The binder, a nanobody, covers a surface of a HicB family protein from Cyanophyceae where exposed strands and an adjoining loop meet a helix bearing both acidic and hydrophobic side chains. CDR2 lies over the strands, while CDR3 runs along a strand edge and onto the helix. All structures and binding outcomes here are computational estimates, and none has been measured.

Target sequence: MLTYKGYTGNIEIDLDTGILFGRVLDIKDVITFQGQTVEEARQEFYNSIDDYLEFCEELGETPEQPLADQLTFQKTP

Starting binder: QVQLQESGGGLVQAGGSLRLSCAASGHSISRLDVGWFRQAPGKEREFVGAILWLGTITSYADSVKDRFTISRDNAKNTVYLEMNNLKPEDTAVYYCAADEGSKFLIRPPGAYDYWGQGTQVTVSS

The two are predicted to dock like this:
Amino acid sequence: MLTYKGYTGNIEIDLDTGILFGRVLDIKDVITFQGQTVEEARQEFYNSIDDYLEFCEELGETPEQPLADQLTFQKTP
Amino acid sequence: QVQLQESGGGLVQAGGSLRLSCAASGHSISRLDVGWFRQAPGKEREFVGAILWLGTITSYADSVKDRFTISRDNAKNTVYLEMNNLKPEDTAVYYCAADEGSKFLIRPPGAYDYWGQGTQVTVSS
Repeated sequence: MLTYKGYTGNIEIDLDTGILFGRVLDIKDVITFQGQTVEEARQEFYNSIDDYLEFCEELGETPEQPLADQLTFQKTP
Repeated sequence: QVQLQESGGGLVQAGGSLRLSCAASGHSISRLDVGWFRQAPGKEREFVGAILWLGTITSYADSVKDRFTISRDNAKNTVYLEMNNLKPEDTAVYYCAADEGSKFLIRPPGAYDYWGQGTQVTVSS
């Protein structure tokens, strides 16, 4: 399981192409990454999250926080 | 390069249905991430939904969720947007867009390298 800045992701393999790919987990938005090796896929996971955070900042939107959402759920109605 | 051509737009009454097509040439649709966007007069282009080729992922904007469905027909090299229970606020020019990069965000228009010319959908009340 990949982790970066509070986000998580899993690497899957596309058997037809051999490409390693995945999606950032536990958020509504769709953020994907791929690579030919685990190292490349991990780097693209980092890059996709950095791009997402930059996009949110440019729009003035608060990024989704899957870990923060879980922790907040139990403290407030 | 990749060329995208939308078709299937038109005038429809509220509550009706339409299916838009996004036909690709110069590239196999089976290896592209495809998104649908729409733009009403005087508004910015807005994300509608996307279908990604790796992992068979589909995702939709909240405003169209459960009413719109995106599908892919690799044999016809075409992506479809099936729109049901249409409302006047769905009136817009609809664009398909595509990307083949190694990282991808579905919502920003800037994430997509290739764009179609657009097809008008008008929903009368």

Numbering is sequential along each chain and follows no antibody scheme. Each variant is built on the baseline, the best design up to that point.

## Variant 1: K103S/R107I

Binder Lys103 lies against target Asn47 and Ser48 and forms a salt bridge with Asp51. Binder Arg107 touches target Phe55 and pairs with Asp29 and Glu61. The double mutant should bind far less avidly than the baseline. It cannot be placed reliably on the target, plausibly because two positive charges facing an acidic surface are gone, though their separate contributions are unknown.

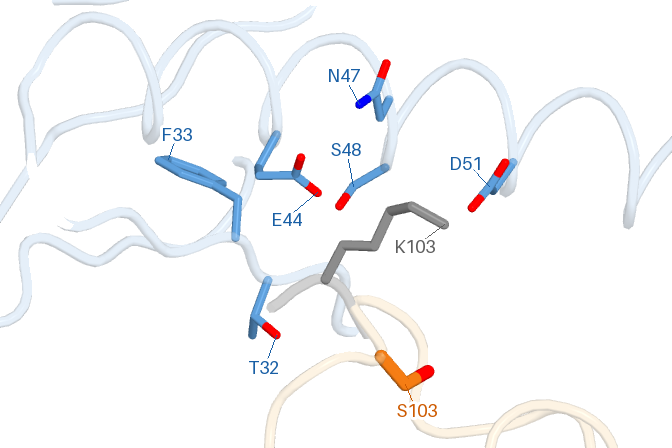
K103S overlaid on the earlier pose near target Asn47, Ser48 and Asp51, with the old side chain gray, the new one orange and target residues blue. Here and below, any dashes link polar atoms that lie close in one sampled model; the text follows the consensus of the predictions, so the two can differ.

## Variant 2: L54K

Binder Leu54, in CDR2, rests on target Asp14, Phe21 and Gln34. Judged against the baseline, L54K confers greatly diminished predicted binding. No dependable pose emerges. Despite the nearby aspartate, lysine may be a poor substitute for a branched hydrocarbon beside the Phe21 ring.

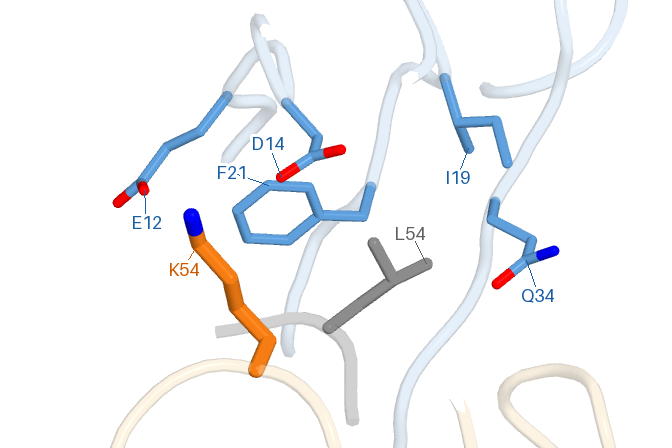
L54K with target Asp14, Ile19, Phe21 and Gln34.

## Variant 3: G101H

Binder Gly101, in CDR3, only grazes target Gln34. The G101H form is expected to grip the target much less tightly. Its placement is uncertain, and the contacts offer no explanation, although the loop may need glycine's small size or backbone freedom.

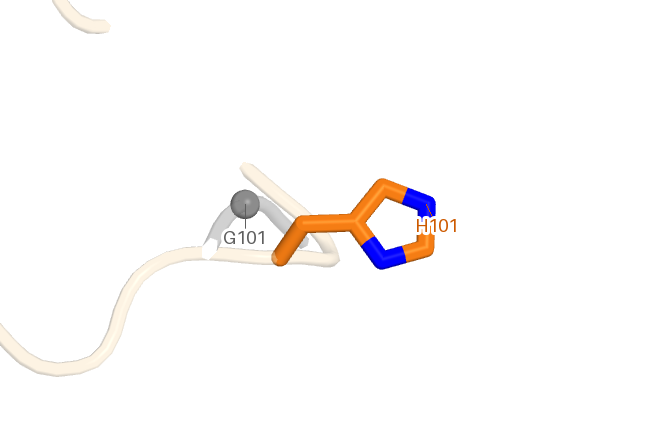
G101H overlaid on the earlier pose, with no target residue near enough to draw.

## Variant 4: P108F

Binder Pro108 contacts only Phe55 of the target helix. The P108F mutant should bind more avidly, and it becomes the baseline. Phe108 reaches target Tyr52, Phe55, Cys56 and Leu59, probably filling a hydrophobic patch too broad for proline. Binder Leu105 and Ala111 gain contact with Phe55 as Arg107 loses it, and binder Ile106 adds a backbone hydrogen bond to target Val30.

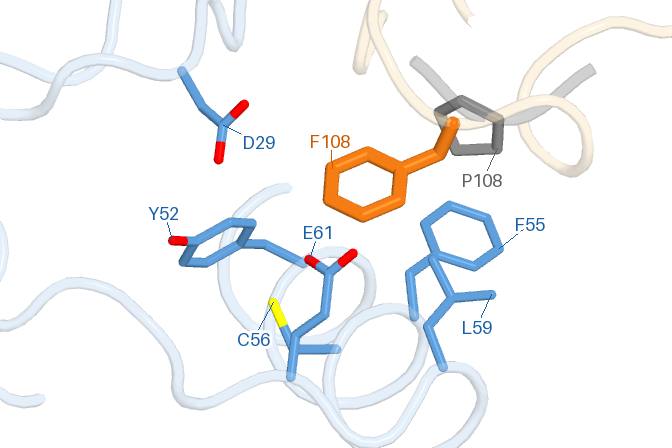
P108F with target Tyr52, Phe55, Cys56 and Leu59.

## Variant 5: F104L/I106N/F108I

Binder Phe104 and Ile106 form backbone hydrogen bonds with target Thr32 and Val30, respectively, while Phe108 covers the helical patch. Together the edits confer sharply diminished predicted binding. The model finds no convincing arrangement. Losing two rings and putting a polar group beside Val30 could each contribute.

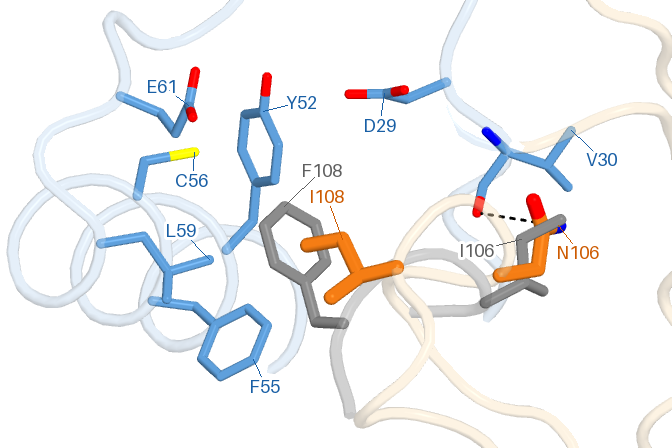
F108I and I106N with target Val30, Tyr52, Phe55 and Leu59.

## Variant 6: S102L

Binder Ser102 pairs its backbone with target Gln34 and hydrogen-bonds to Glu44. The S102L form is predicted to grip less tightly than the baseline. Leu102 instead makes a backbone hydrogen bond to target Thr32, binder Phe104 moves against the helix, and Lys103 leaves target Asn47 and Ser48. In this background the loop appears to shift out of its favored register.

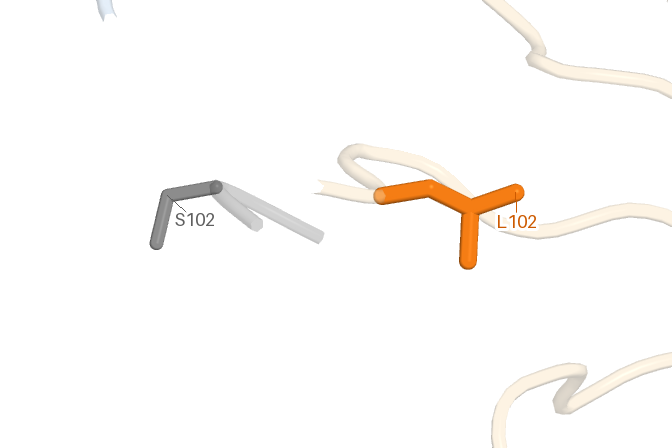
S102L with the earlier binder overlaid on the new pose and no target residue near enough to draw.

## Variant 7: L54I/I106P/G110R

Binder Leu54 touches target Asp14, Phe21 and Gln34, Ile106 lies on Val30 with a backbone bond, and Gly110 skims Phe55. The triple mutant should bind more avidly, and all three edits are carried forward.

Ile54 trades target Gln34 for Ile19, and Pro106 still touches Val30 but loses the hydrogen bond. Arg110 lies against target Phe55 and forms salt bridges with Glu54 and Glu58. Charge pairing is an attractive explanation, but no edit is tested alone.

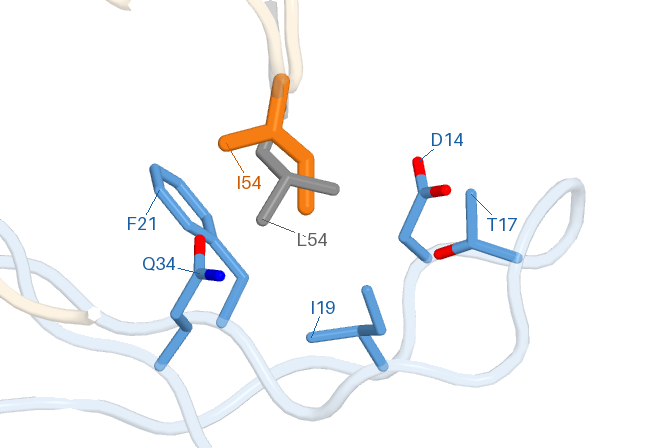
L54I with target Asp14, Ile19, Phe21 and Gln34.

## Variant 8: L52V/S102L

Binder Leu52 contacts target Thr32, and Ser102 bonds to Gln34 and Glu44. The pair confers improved predicted binding and joins the baseline. Val52 still meets Thr32, while Leu102 now keeps the backbone bond to Gln34 and lies against Gln34, Glu40 and Glu44. Since S102L alone scores unfavorably in variant 6, its effect seems to depend on context, whether the smaller Val52 or the edits of variant 7.

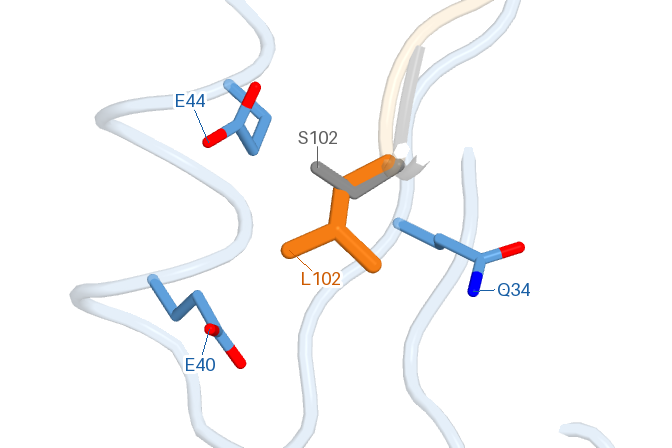
S102L with target Gln34, Glu40 and Glu44.

## Variant 9: P106R/R107L

Binder Pro106 sits on target Val30, and Arg107 bridges Asp29 and Glu61. This form is expected to grip far less tightly than the baseline. No trustworthy pose results. Net charge is unchanged, suggesting that the arginine's position matters, although placing a charge beside Val30 may itself be costly.

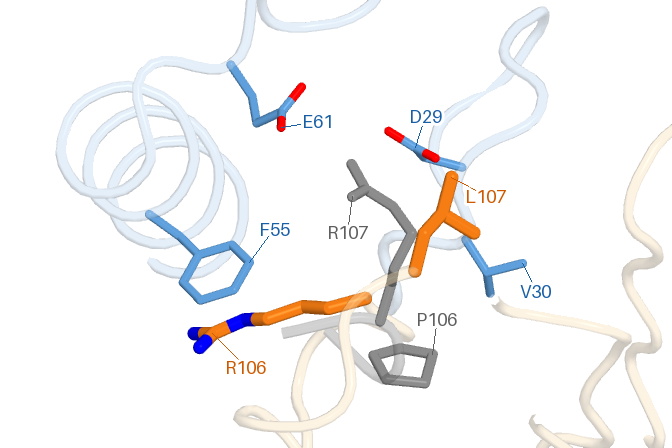
R107L and P106R with target Asp29, Val30, Phe55 and Glu61.

## Variant 10: I54Y/F104I

Binder Ile54 contacts target Asp14, Ile19 and Phe21, while Phe104 pairs with Thr32 through its backbone. The mutant should bind much less avidly. Tyr54 keeps Phe21 and hydrogen-bonds to target Glu12 but loses Asp14 and Ile19, and Ile104 retains the backbone bond. Either a poorer fit at 54 or the missing ring at 104 could be responsible.

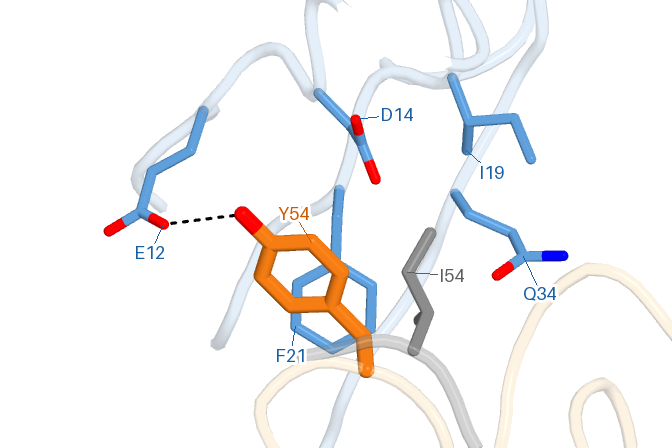
I54Y with target Glu12, Asp14, Ile19 and Phe21.

## Variant 11: F108N

Binder Phe108 spans target Tyr52, Phe55, Cys56 and Leu59. Relative to the baseline, F108N confers diminished predicted binding. Asn108 reaches only Phe55, binder Leu105 loses target Ser48 and Asp51, and the bridge from Arg110 to target Glu54 breaks. As with proline, a small side chain apparently leaves the patch underfilled.

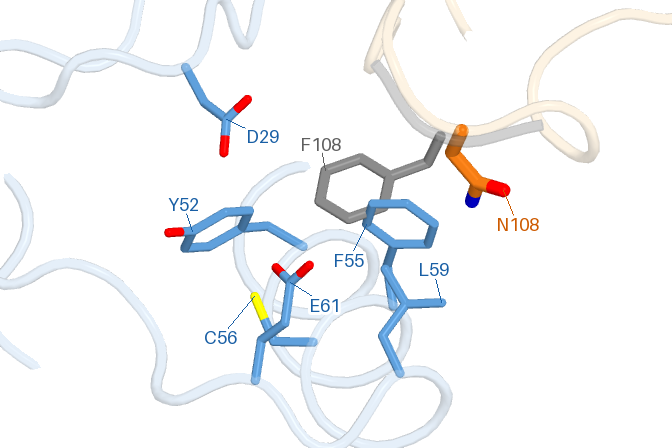
F108N with target Tyr52, Phe55, Cys56 and Leu59.

## Variant 12: A111W

Binder Ala111 makes only marginal contact with target Phe55. The A111W form is modelled as gripping far less tightly. Trp111 reaches target Asp51 and Phe55, but its binder neighbors give ground: Lys103 no longer lies against Asp51, Phe108 leaves Cys56, and Arg110 loses its bridge to Glu54. The bulky indole probably crowds out more valuable contacts.

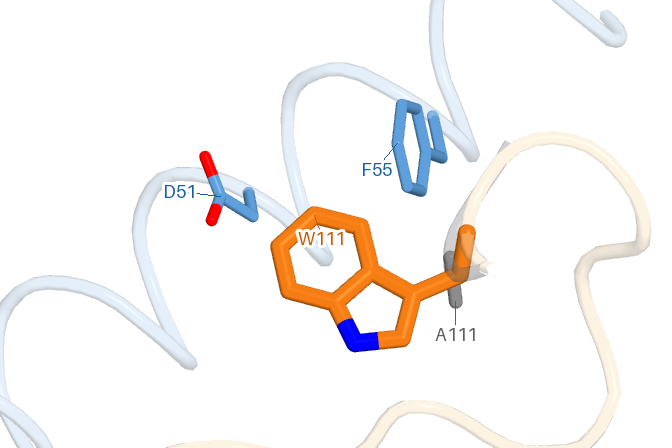
A111W with target Asp51 and Phe55.

## Variant 13: F104N

Binder Phe104 engages target Thr32 through a backbone hydrogen bond. The F104N mutant should bind far less avidly than the baseline. Asn104 keeps that bond and adds another to Thr32, yet binder Leu102 loses its backbone pairing with target Gln34 and its contact with Glu40. The ring may therefore support the shape of CDR3, consistent with the poor predictions for variants carrying leucine or isoleucine here.

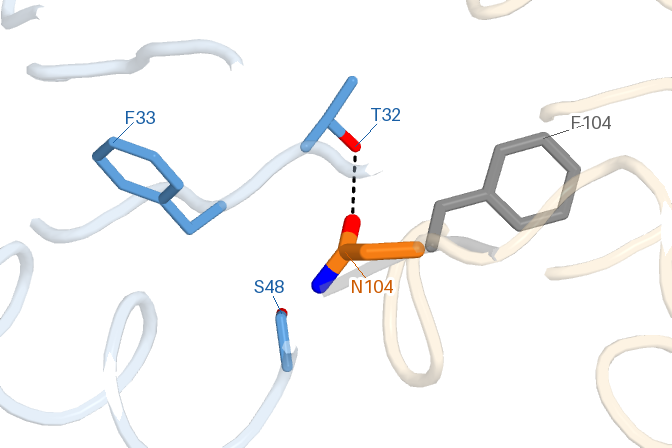
F104N with target Thr32, Phe33 and Ser48.

## Variant 14: L102M/L105N/A111T

Binder Leu102 contacts target Gln34, Glu40 and Glu44, Leu105 nestles among Ile31, Ser48, Asp51, Tyr52 and Phe55, and Ala111 brushes Phe55. The edits confer essentially no change in predicted binding and are not kept. Met102 and Thr111 reproduce the earlier contacts. Asn105 loses Asp51 but hydrogen-bonds to the backbone of Ser48, which may offset its polarity.

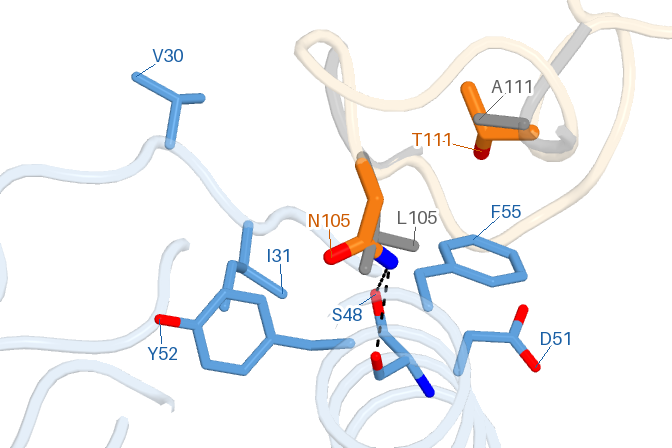
L105N and A111T with target Ile31, Ser48, Tyr52 and Phe55.

## Variant 15: I54K/R110L

Binder Ile54 lies on target Asp14, Ile19 and Phe21, and Arg110 pairs with Glu54 and Glu58. This form is expected to grip less tightly than the baseline. Lys54 loses Ile19, while Leu110 keeps only Phe55 and forfeits both salt bridges. Both edits may contribute, though here, unlike in variant 2, lysine at 54 still permits a defined pose.

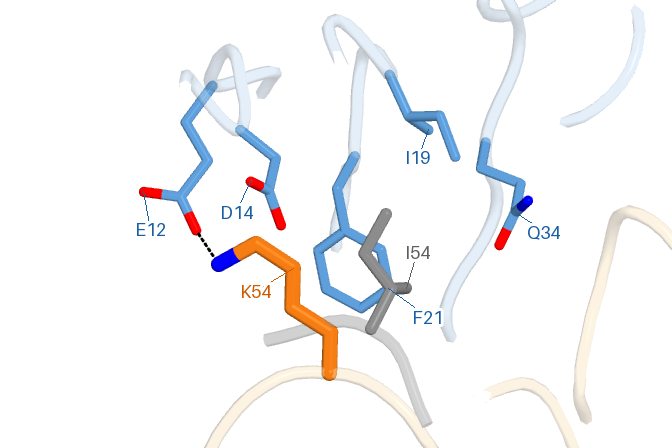
I54K with target Asp14, Ile19 and Phe21.

## Variant 16: L105I

Binder Leu105 contacts target Ile31, Ser48, Asp51, Tyr52 and Phe55. The L105I mutant should bind about as avidly as the baseline, which stays in place. Ile105 keeps every partner but Ser48, suggesting that the site accepts either branching pattern.

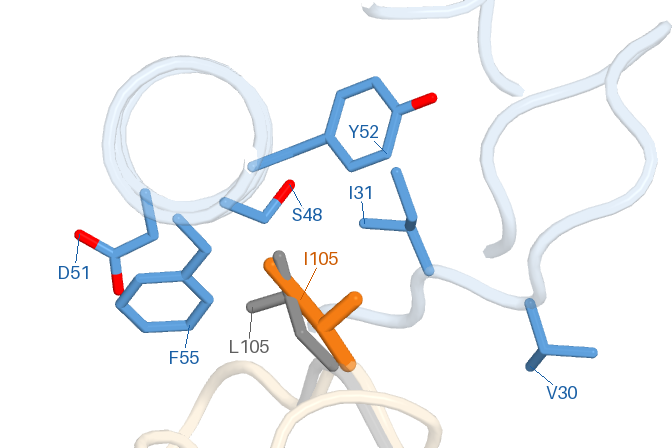
L105I with target Ile31, Asp51, Tyr52 and Phe55.

## The final design and the target's preferences

The best design is variant 8, carrying L52V/L54I/S102L/I106P/P108F/G110R. Its interface is modelled with confidence, and its predicted binding is far better than that of the starting binder.

Final binder: QVQLQESGGGLVQAGGSLRLSCAASGHSISRLDVGWFRQAPGKEREFVGAIVWIGTITSYADSVKDRFTISRDNAKNTVYLEMNNLKPEDTAVYYCAADEGLKFLPRFPRAYDYWGQGTQVTVSS

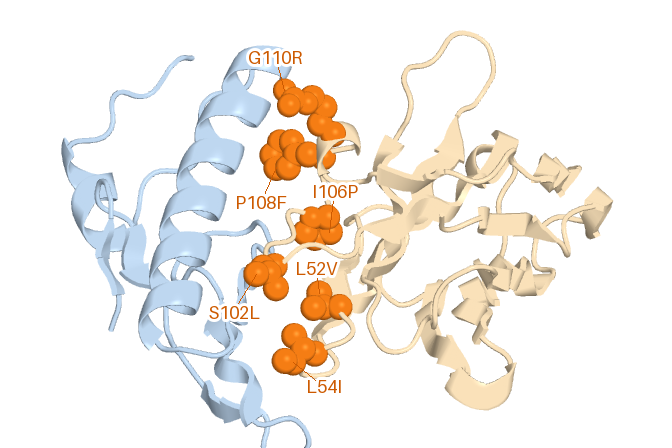
The final complex, with the target pale blue, the binder pale orange and side chains that differ from the start as orange spheres.

The predictions favor a CDR3 that pairs its backbone with target Gln34 and Thr32 through binder positions 102 and 104, and that covers the hydrophobic patch around target Phe55 with phenylalanine at 108. They also favor well-placed positive charges, although these are only edited in combination: binder Lys103 facing target Asp51, Arg107 facing Asp29 and Glu61, and Arg110 facing Glu54 and Glu58.

Compact nonpolar side chains suit binder position 54 beside target Phe21, position 52 beside Thr32 and position 106 beside Val30. Position 105 tolerates leucine, isoleucine and, in combination, asparagine. Leucine or methionine fits at 102, but only in a suitable background.

The predictions disfavor replacing Phe104, putting histidine in place of Gly101, adding tryptophan's bulk at 111, introducing lysine at 54 or shrinking Phe108. A new contact is unlikely to help if it displaces the backbone pairing or salt bridges around it.